# Fitting a helical minibinder to a DUF7793 protein

A phenylalanine on one of the target's helices offers its aromatic ring to both helices of a 66-residue minibinder. The target is a DUF7793 domain-containing protein from Flavobacteriaceae. All structures here are predicted, and every outcome is computed from them rather than measured.

Target sequence: MKTHKLSFGSISLLKVNLAEVVINEGVVMDSKMVEEYHAFLIEKLEAPFSLLINKKHSYTYTFEAQKTIANIGLVKAMAVVTYAYVSQLATDVLINVNRDNDWNIKIFKSREDALKWLENQS

Starting binder: MRERSDEEERALLIEILDFLIEKLADYFDNPDPEITKKDLRELIRLIGQYSAYLFEFEIRRRRRQQ

In silico complex, binder last:
Amino acid sequence: MKTHKLSFGSISLLKVNLAEVVINEGVVMDSKMVEEYHAFLIEKLEAPFSLLINKKHSYTYTFEAQKTIANIGLVKAMAVVTYAYVSQLATDVLINVNRDNDWNIKIFKSREDALKWLENQS
Amino acid sequence: MRERSDEEERALLIEILDFLIEKLADYFDNPDPEITKKDLRELIRLIGQYSAYLFEFEIRRRRRQQ
Repeated sequence: MKTHKLSFGSISLLKVNLAEVVINEGVVMDSKMVEEYHAFLIEKLEAPFSLLINKKHSYTYTFEAQKTIANIGLVKAMAVVTYAYVSQLATDVLINVNRDNDWNIKIFKSREDALKWLENQS
Repeated sequence: MRERSDEEERALLIEILDFLIEKLADYFDNPDPEITKKDLRELIRLIGQYSAYLFEFEIRRRRRQQ
């Protein structure tokens, strides 16, 4: 496992087609950060790939970034791990903002359950 | 996939705002002890954020219609 630091947080390569994403406390994800994020995923992962979005920290998006964050067409599945009520609500909003995209996305309260689900999506 | 029309995007922002406000109202009707003060502050901030998005959107839409 190798962890890479980016401007907004870190990405750990768990498998050739699986990455864990942790965004830093207090970040406001903007379109520029989304571009950095997408470029990294495309370069480092074999498509189609899955993502474990581990919401350890409190962060937000600009509305424009929220509309594009998962819009790269190469994602097989996304598991979002939330540890707070509001993190789950924010994730529900993100899914709703992107409801016209046919995302395979699910919310979990534990990293273990999220990883099990992602393994079953292959 | 085509971009959402102004009417569709406006409706989405209103729907999101209504969803968040309903969650706050639900808490006051039936307080859940697992929901912390931090959660409530962050929920209020989210409501504020989406209110600002809707206000900004309405200003831009009205300018285009003039």

That phenylalanine is the target's Phe63, close to its Gln66 and Lys67. The binder also covers a second stretch of the target, from Tyr85 to Asp100. Each variant mutates the incumbent, the best binder so far, which at first is the starting design.

## Helix 1 along the target surface

What happens with I16V+K23E, when the binder's Ile16 rests on target Val93 and its Lys23 on target Leu89?

Prediction: The variant matches the incumbent in silico and is not kept. Val16 and Glu23 retain those partners, and Glu23 adds a hydrogen bond to target Tyr85, while the binder's Tyr50 loses one to target Gln66. Gains and losses may cancel.

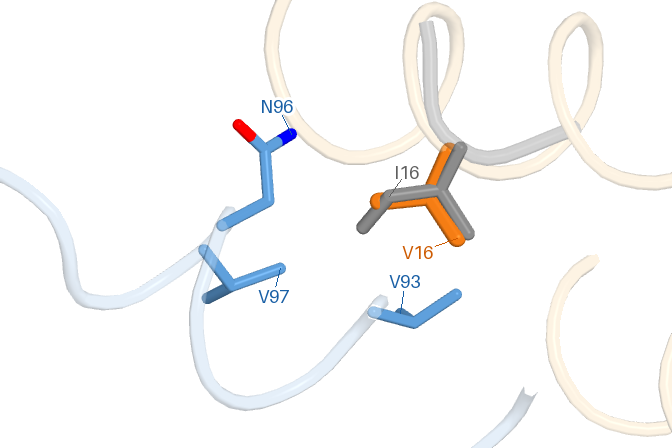
I16V beside target Val93, Asn96 and Val97, with the old side chain gray, the new one orange and target residues blue. Only one of the repeated predictions is pictured each time, with dashes for its possible hydrogen bonds; only those that persist from model to model count as bonds in the text.

The binder's Glu9 touches target Phe63 and forms a salt bridge with target Lys67, while its Phe19 covers target Leu89 and Val93. How does E9P+F19L fare?

Prediction: It underperforms badly in silico, and neither new residue can be placed reliably against the target. Proline removes a charge and may disturb the helix, while leucine offers less surface than phenylalanine. Either could be responsible.

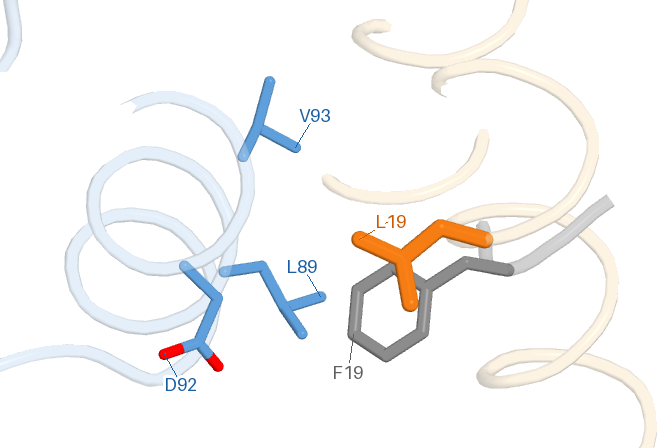
F19L with target Leu89, Asp92 and Val93.

## Helix 2 and the loop before it

What does Q49R do, given that the binder's Gln49 hydrogen-bonds to the backbone of target Tyr61?

Prediction: The two designs are about level in silico, so the incumbent stays. Arg49 leans on target Thr60 instead, suggesting that the original hydrogen bond is replaceable.

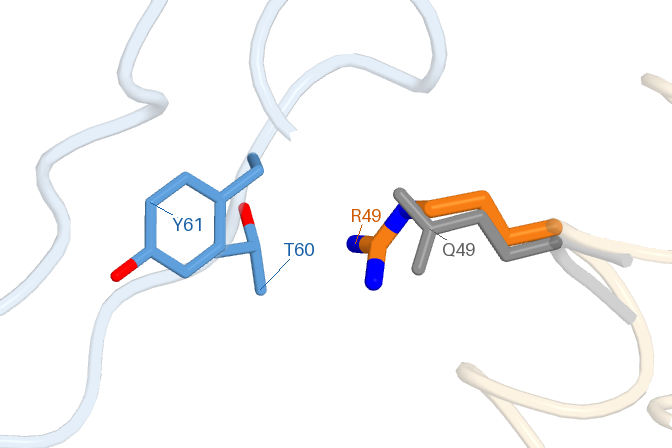
Q49R with target Thr60 and Tyr61.

The binder's Asp39 sits against target Tyr85 and Val86. What follows when D39E lengthens it by one carbon?

Prediction: The variant underperforms in silico. Glu39 hydrogen-bonds to the backbone of target Tyr85 but gives up the packing against both neighbors. Since the charge is unchanged, the shorter side chain probably fits better.

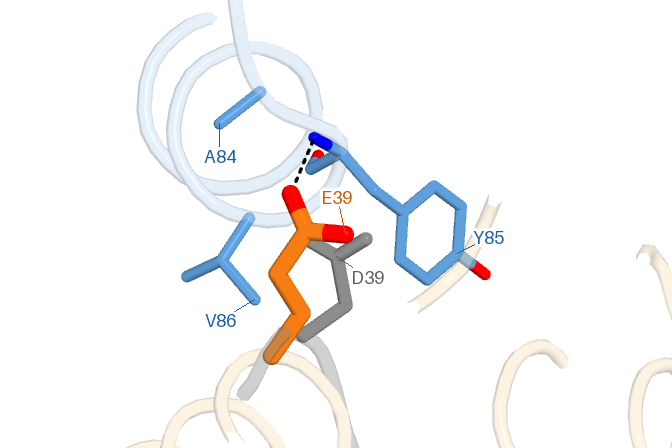
D39E with target Ala84, Tyr85 and Val86.

How about E9R+D39F, which replaces both the acid beside target Phe63 and Lys67 and the acid against target Tyr85 and Val86?

Prediction: This pair underperforms by a wide margin in silico, with no dependable bound arrangement to inspect. Arginine may repel target Lys67, and phenylalanine may crowd the space that aspartate fills, but their effects cannot be separated.

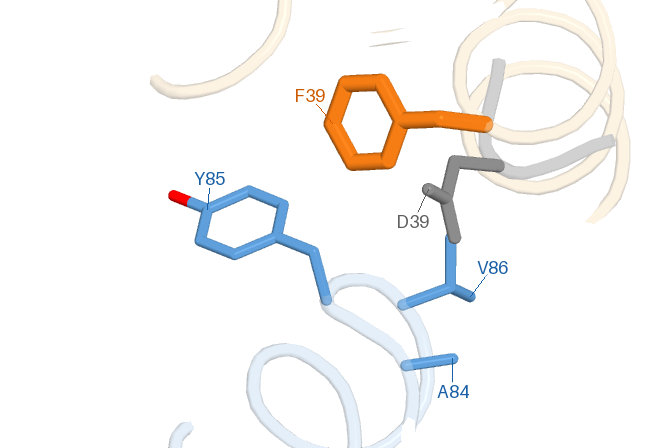
D39F with target Ala84, Tyr85 and Val86.

The binder's Leu43 meets target Leu89. What comes of L43N, a polar replacement of similar size?

Prediction: It underperforms heavily in silico. Asn43 still reaches target Leu89, but the binder's Leu46 leaves target Ala90 and its Tyr53 loses a hydrogen bond to the backbone of target Tyr61. Burying an amide against leucine is likely costly and may shift helix 2.

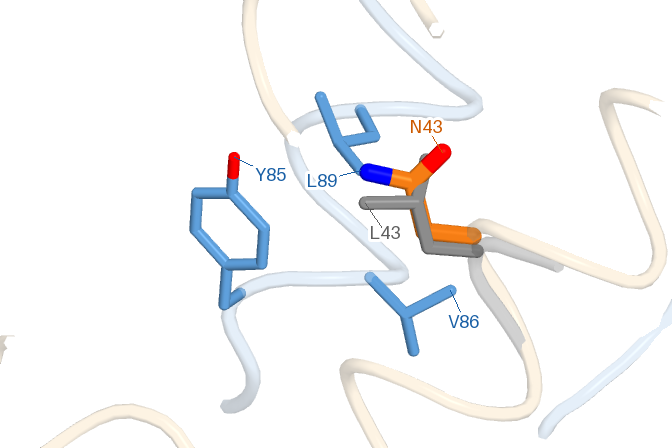
L43N with target Tyr85, Val86 and Leu89.

In the binder's loop, Ile35 lies against target Tyr85. How does the larger ring system of I35W do there?

Prediction: The variant underperforms in silico. Trp35 keeps the contact, but the binder's Asp39 no longer packs against that tyrosine. The bulky indole may interfere with its neighbor's fit.

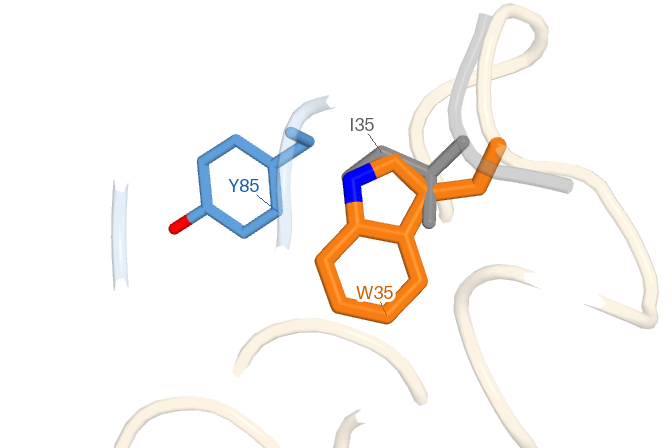
I35W with target Tyr85.

The binder's Lys38, in helix 2, has no lasting contact with the target. What is the effect of K38H?

Prediction: It outperforms the incumbent in silico, and K38H is carried forward. His38 finds no consistent partner either, and the binder's Leu46 loses its packing against target Ala90. The contacts do not explain the gain.

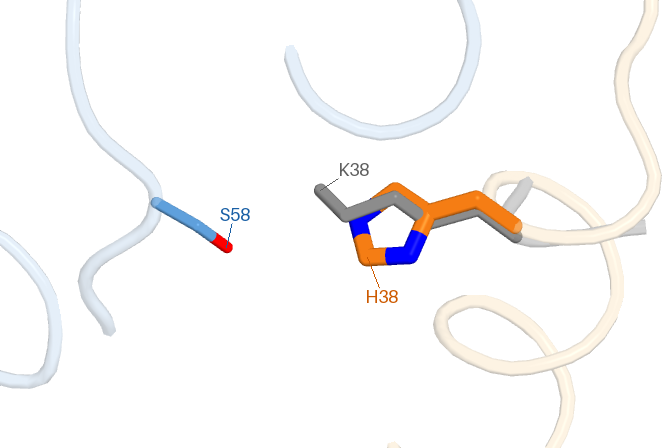
K38H with target Ser58.

## Both helices around target Phe63

In this incumbent, Leu12 only grazes target Asn96, Val97 and Arg99, and Gln49 brushes target Thr60 and Tyr61. Where does L12T+Q49G land?

Prediction: It underperforms in silico. Thr12 skims target Phe63 and Val97, and Gly49 has no stable partner. The binder's Asp39 also loses the hydrogen bonds it makes in the incumbent to the backbone of target Tyr85 and Val86. Both new residues favor helices less, which may contribute.

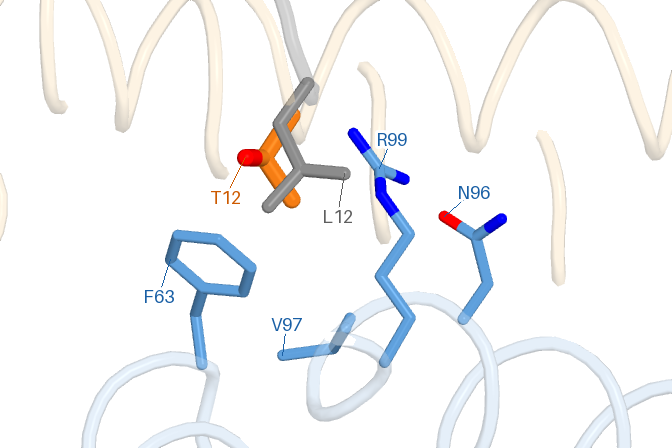
L12T with target Phe63, Asn96, Val97 and Arg99.

The binder's Glu42 touches target Val86, while its Tyr53 lies on target Phe63 and hydrogen-bonds to the backbone of target Tyr61. What does E42S+Y53A bring?

Prediction: In silico, the pair underperforms. Ser42 keeps its partner, but Ala53 hardly reaches target Phe63, and the binder's Asp39 loses its backbone hydrogen bonds. Reduced cover of the ring is a plausible cause, though serine may share the blame.

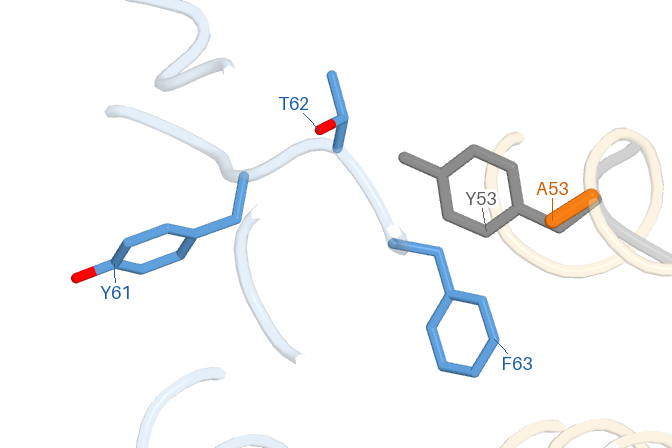
Y53A with target Tyr61, Thr62 and Phe63.

What if Y53D alone replaces that tyrosine, with its contacts to target Tyr61 and Phe63?

Prediction: The variant roughly ties in silico and is set aside. Asp53 still contacts target Phe63 but lacks the bond to target Tyr61. Reaching the ring may matter more here than being aromatic or making that bond.

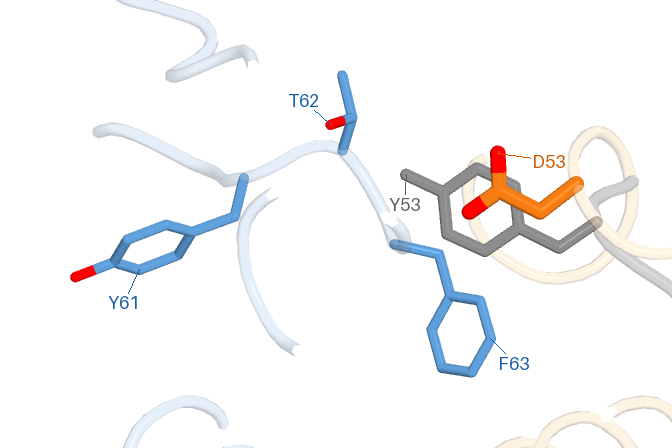
Y53D with target Tyr61, Thr62 and Phe63.

The binder's Glu9 and Leu13 both touch target Phe63, and Glu9 pairs with target Lys67 while lying near the like charge of target Glu64. How does E9L+L13I compare?

Prediction: It underperforms severely in silico. Both new residues contact target Phe63, and Leu9 touches target Lys67, but the salt bridge is gone, as are the backbone hydrogen bonds made by the binder's Asp39. Losing the charge pair probably outweighs any relief from repulsion, although the mutations are not tested separately.

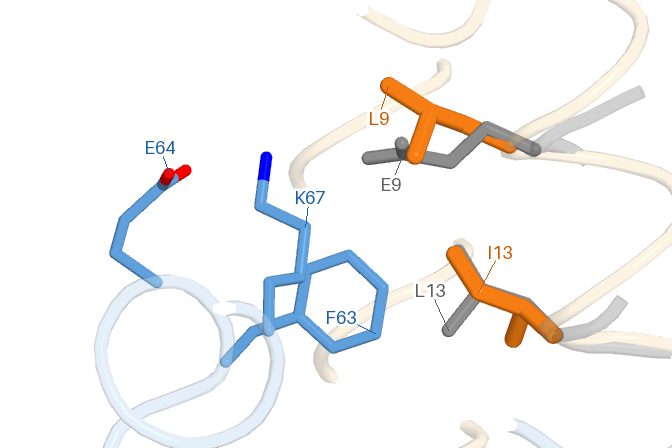
E9L+L13I with target Phe63, Glu64 and Lys67.

## The middle of the interface

The binder's Tyr50 spans target Phe63 and Val93 and hydrogen-bonds to target Gln66. What happens with Y50I?

Prediction: The variant greatly underperforms in silico. Ile50 makes only glancing contact with target Val93, and the binder's Phe19 loses that residue. Isoleucine seems too short to link the two parts of the site, and it has no hydroxyl to offer.

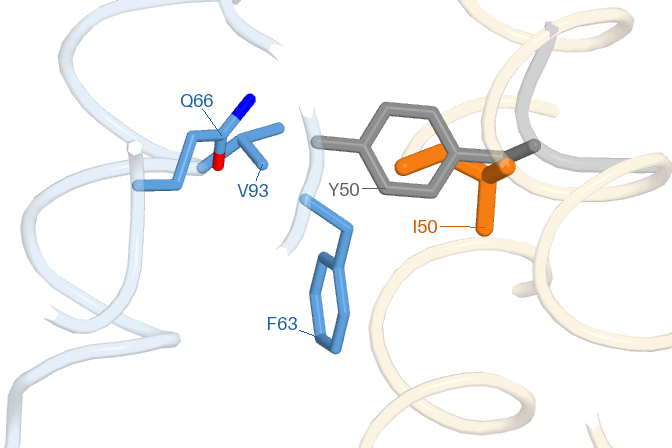
Y50I with target Phe63, Gln66 and Val93.

With the binder's Leu13 against target Phe63 and its Leu43 against target Leu89, what is the result of L13M+L43N?

Prediction: It underperforms sharply in silico, although Met13 and Asn43 keep those partners. L43N alone produces a large loss in the starting design, so the polar side chain is the likelier cause. The effect of methionine remains unclear.

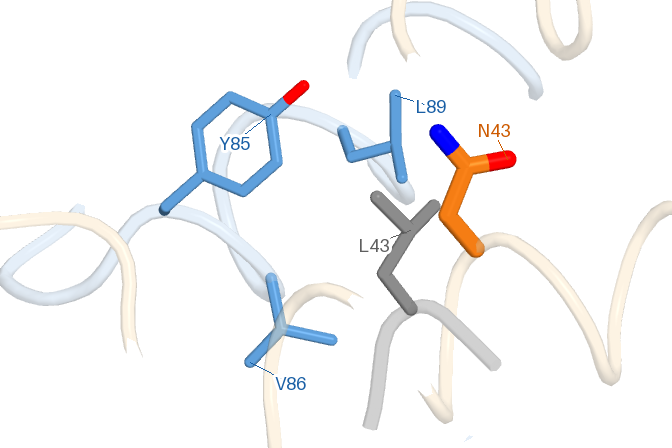
L43N with target Tyr85, Val86 and Leu89.

The binder's Gln49 lightly touches target Thr60 and Tyr61. Does Q49L change the picture?

Prediction: It performs about equally in silico, and the incumbent stays. Leu49 makes no persistent target contact. With arginine also tolerated, this position appears to contribute little directly.

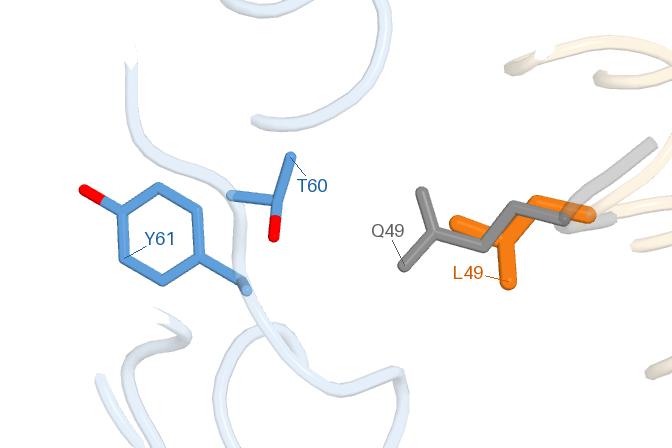
Q49L with target Thr60 and Tyr61.

What about L12V+I16T, where the binder's Leu12 skirts target Asn96, Val97 and Arg99 and its Ile16 rests on target Val93?

Prediction: The pair comes out even in silico and is not adopted. Both new residues meet target Val97, and Thr16 retains target Val93, but the binder's Glu9 and Leu13 leave target Phe63. Helix 1 seems to trade one patch for another.

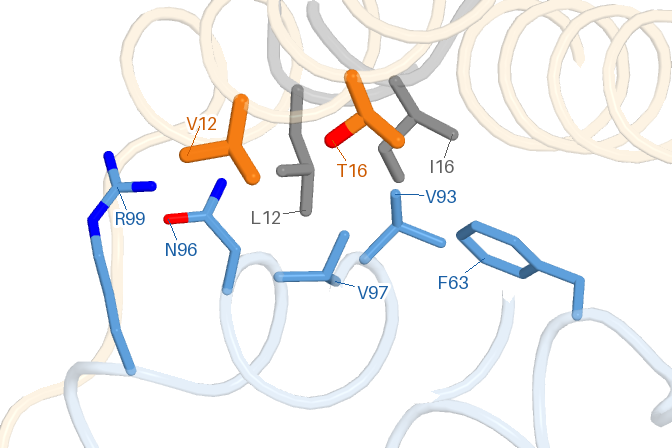
L12V+I16T with target Phe63, Val93, Asn96, Val97 and Arg99.

## Side chains facing target Phe63, Lys67 and Val86

The binder's Leu13 and Tyr53 both contact target Phe63, and Tyr53 also bonds to the backbone of target Tyr61. How does L13I+Y53L fare?

Prediction: This variant outperforms the incumbent in silico, and both mutations join K38H. Ile13 and Leu53 each lie against target Phe63, and the binder's Asp39 gains packing against target Val86. The aliphatic pair may fit the ring better, though neither earns the credit alone. The result also points to E9L as the likelier problem in E9L+L13I.

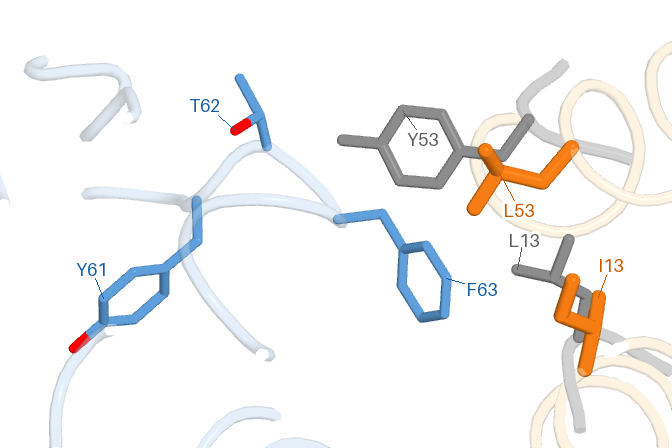
L13I+Y53L with target Tyr61, Thr62 and Phe63.

The binder's Glu9 touches target Phe63 and pairs with target Lys67, while its Leu46 just brushes target Val86. What does E9D+L46M do?

Prediction: It outperforms the incumbent in silico, and both mutations are kept. Asp9 preserves the salt bridge and ring contact while also packing against target Lys67. Met46 reaches target Ala90, and the binder's Phe57 meets target Phe63 as its Tyr50 leaves the ring. A compact acid and a flexible methionine may each improve the fit, but their shares are unknown.

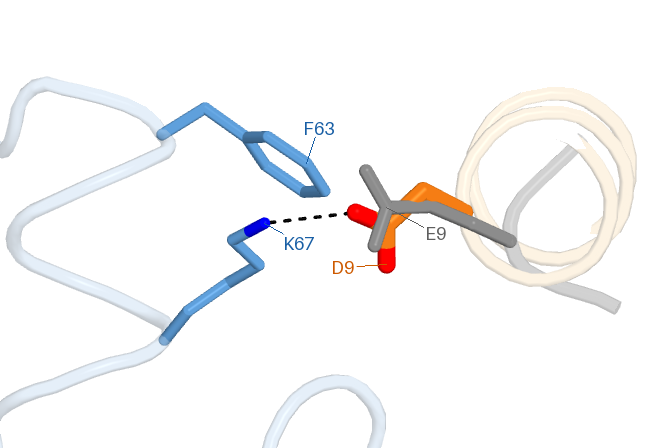
E9D with target Phe63 and Lys67.

## The whole interface

The best design carries E9D+L13I+K38H+L46M+Y53L. It far outperforms the starting binder in silico, and its interface is predicted with confidence.

Final binder: MRERSDEEDRALIIEILDFLIEKLADYFDNPDPEITKHDLRELIRMIGQYSALLFEFEIRRRRRQQ

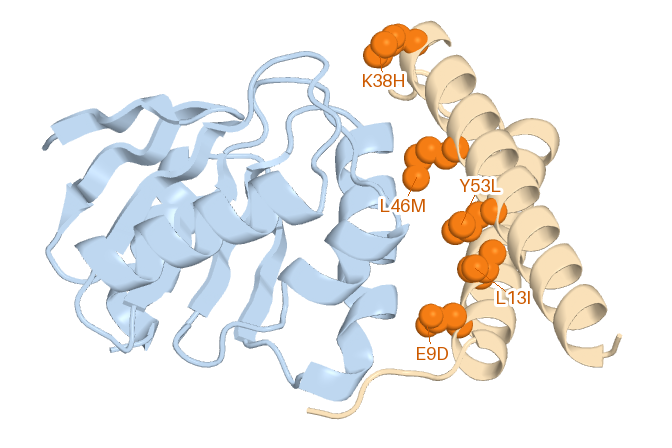
The final complex, with the target pale blue, the binder pale orange and side chains that differ from the start as orange spheres.

Around target Phe63, the predictions favor nonpolar cover, supplied by the binder's Ile13, Leu53 and Phe57. Beside it, they favor an acid at binder position 9 to pair with target Lys67. Every variant lacking that acid does far worse, though each carries a second mutation.

The clearest single-mutation evidence supports the binder's Tyr50, which reaches target Gln66 and Val93, and its hydrophobic Leu43 against target Leu89. The best design extends this nonpolar face with Ile16, Phe19 and Met46. Near target Tyr85 and Val86, the modelled preference is for compact residues, with isoleucine at binder position 35 and aspartate at 39. Histidine at 38 helps for reasons the contacts leave open, while position 49 accepts arginine or leucine.

For predicted binding, the changes to avoid are removing the acid at binder position 9, placing a polar amide at 43, trading the tyrosine at 50 for a short aliphatic side chain, and adding bulk at 35 or 39.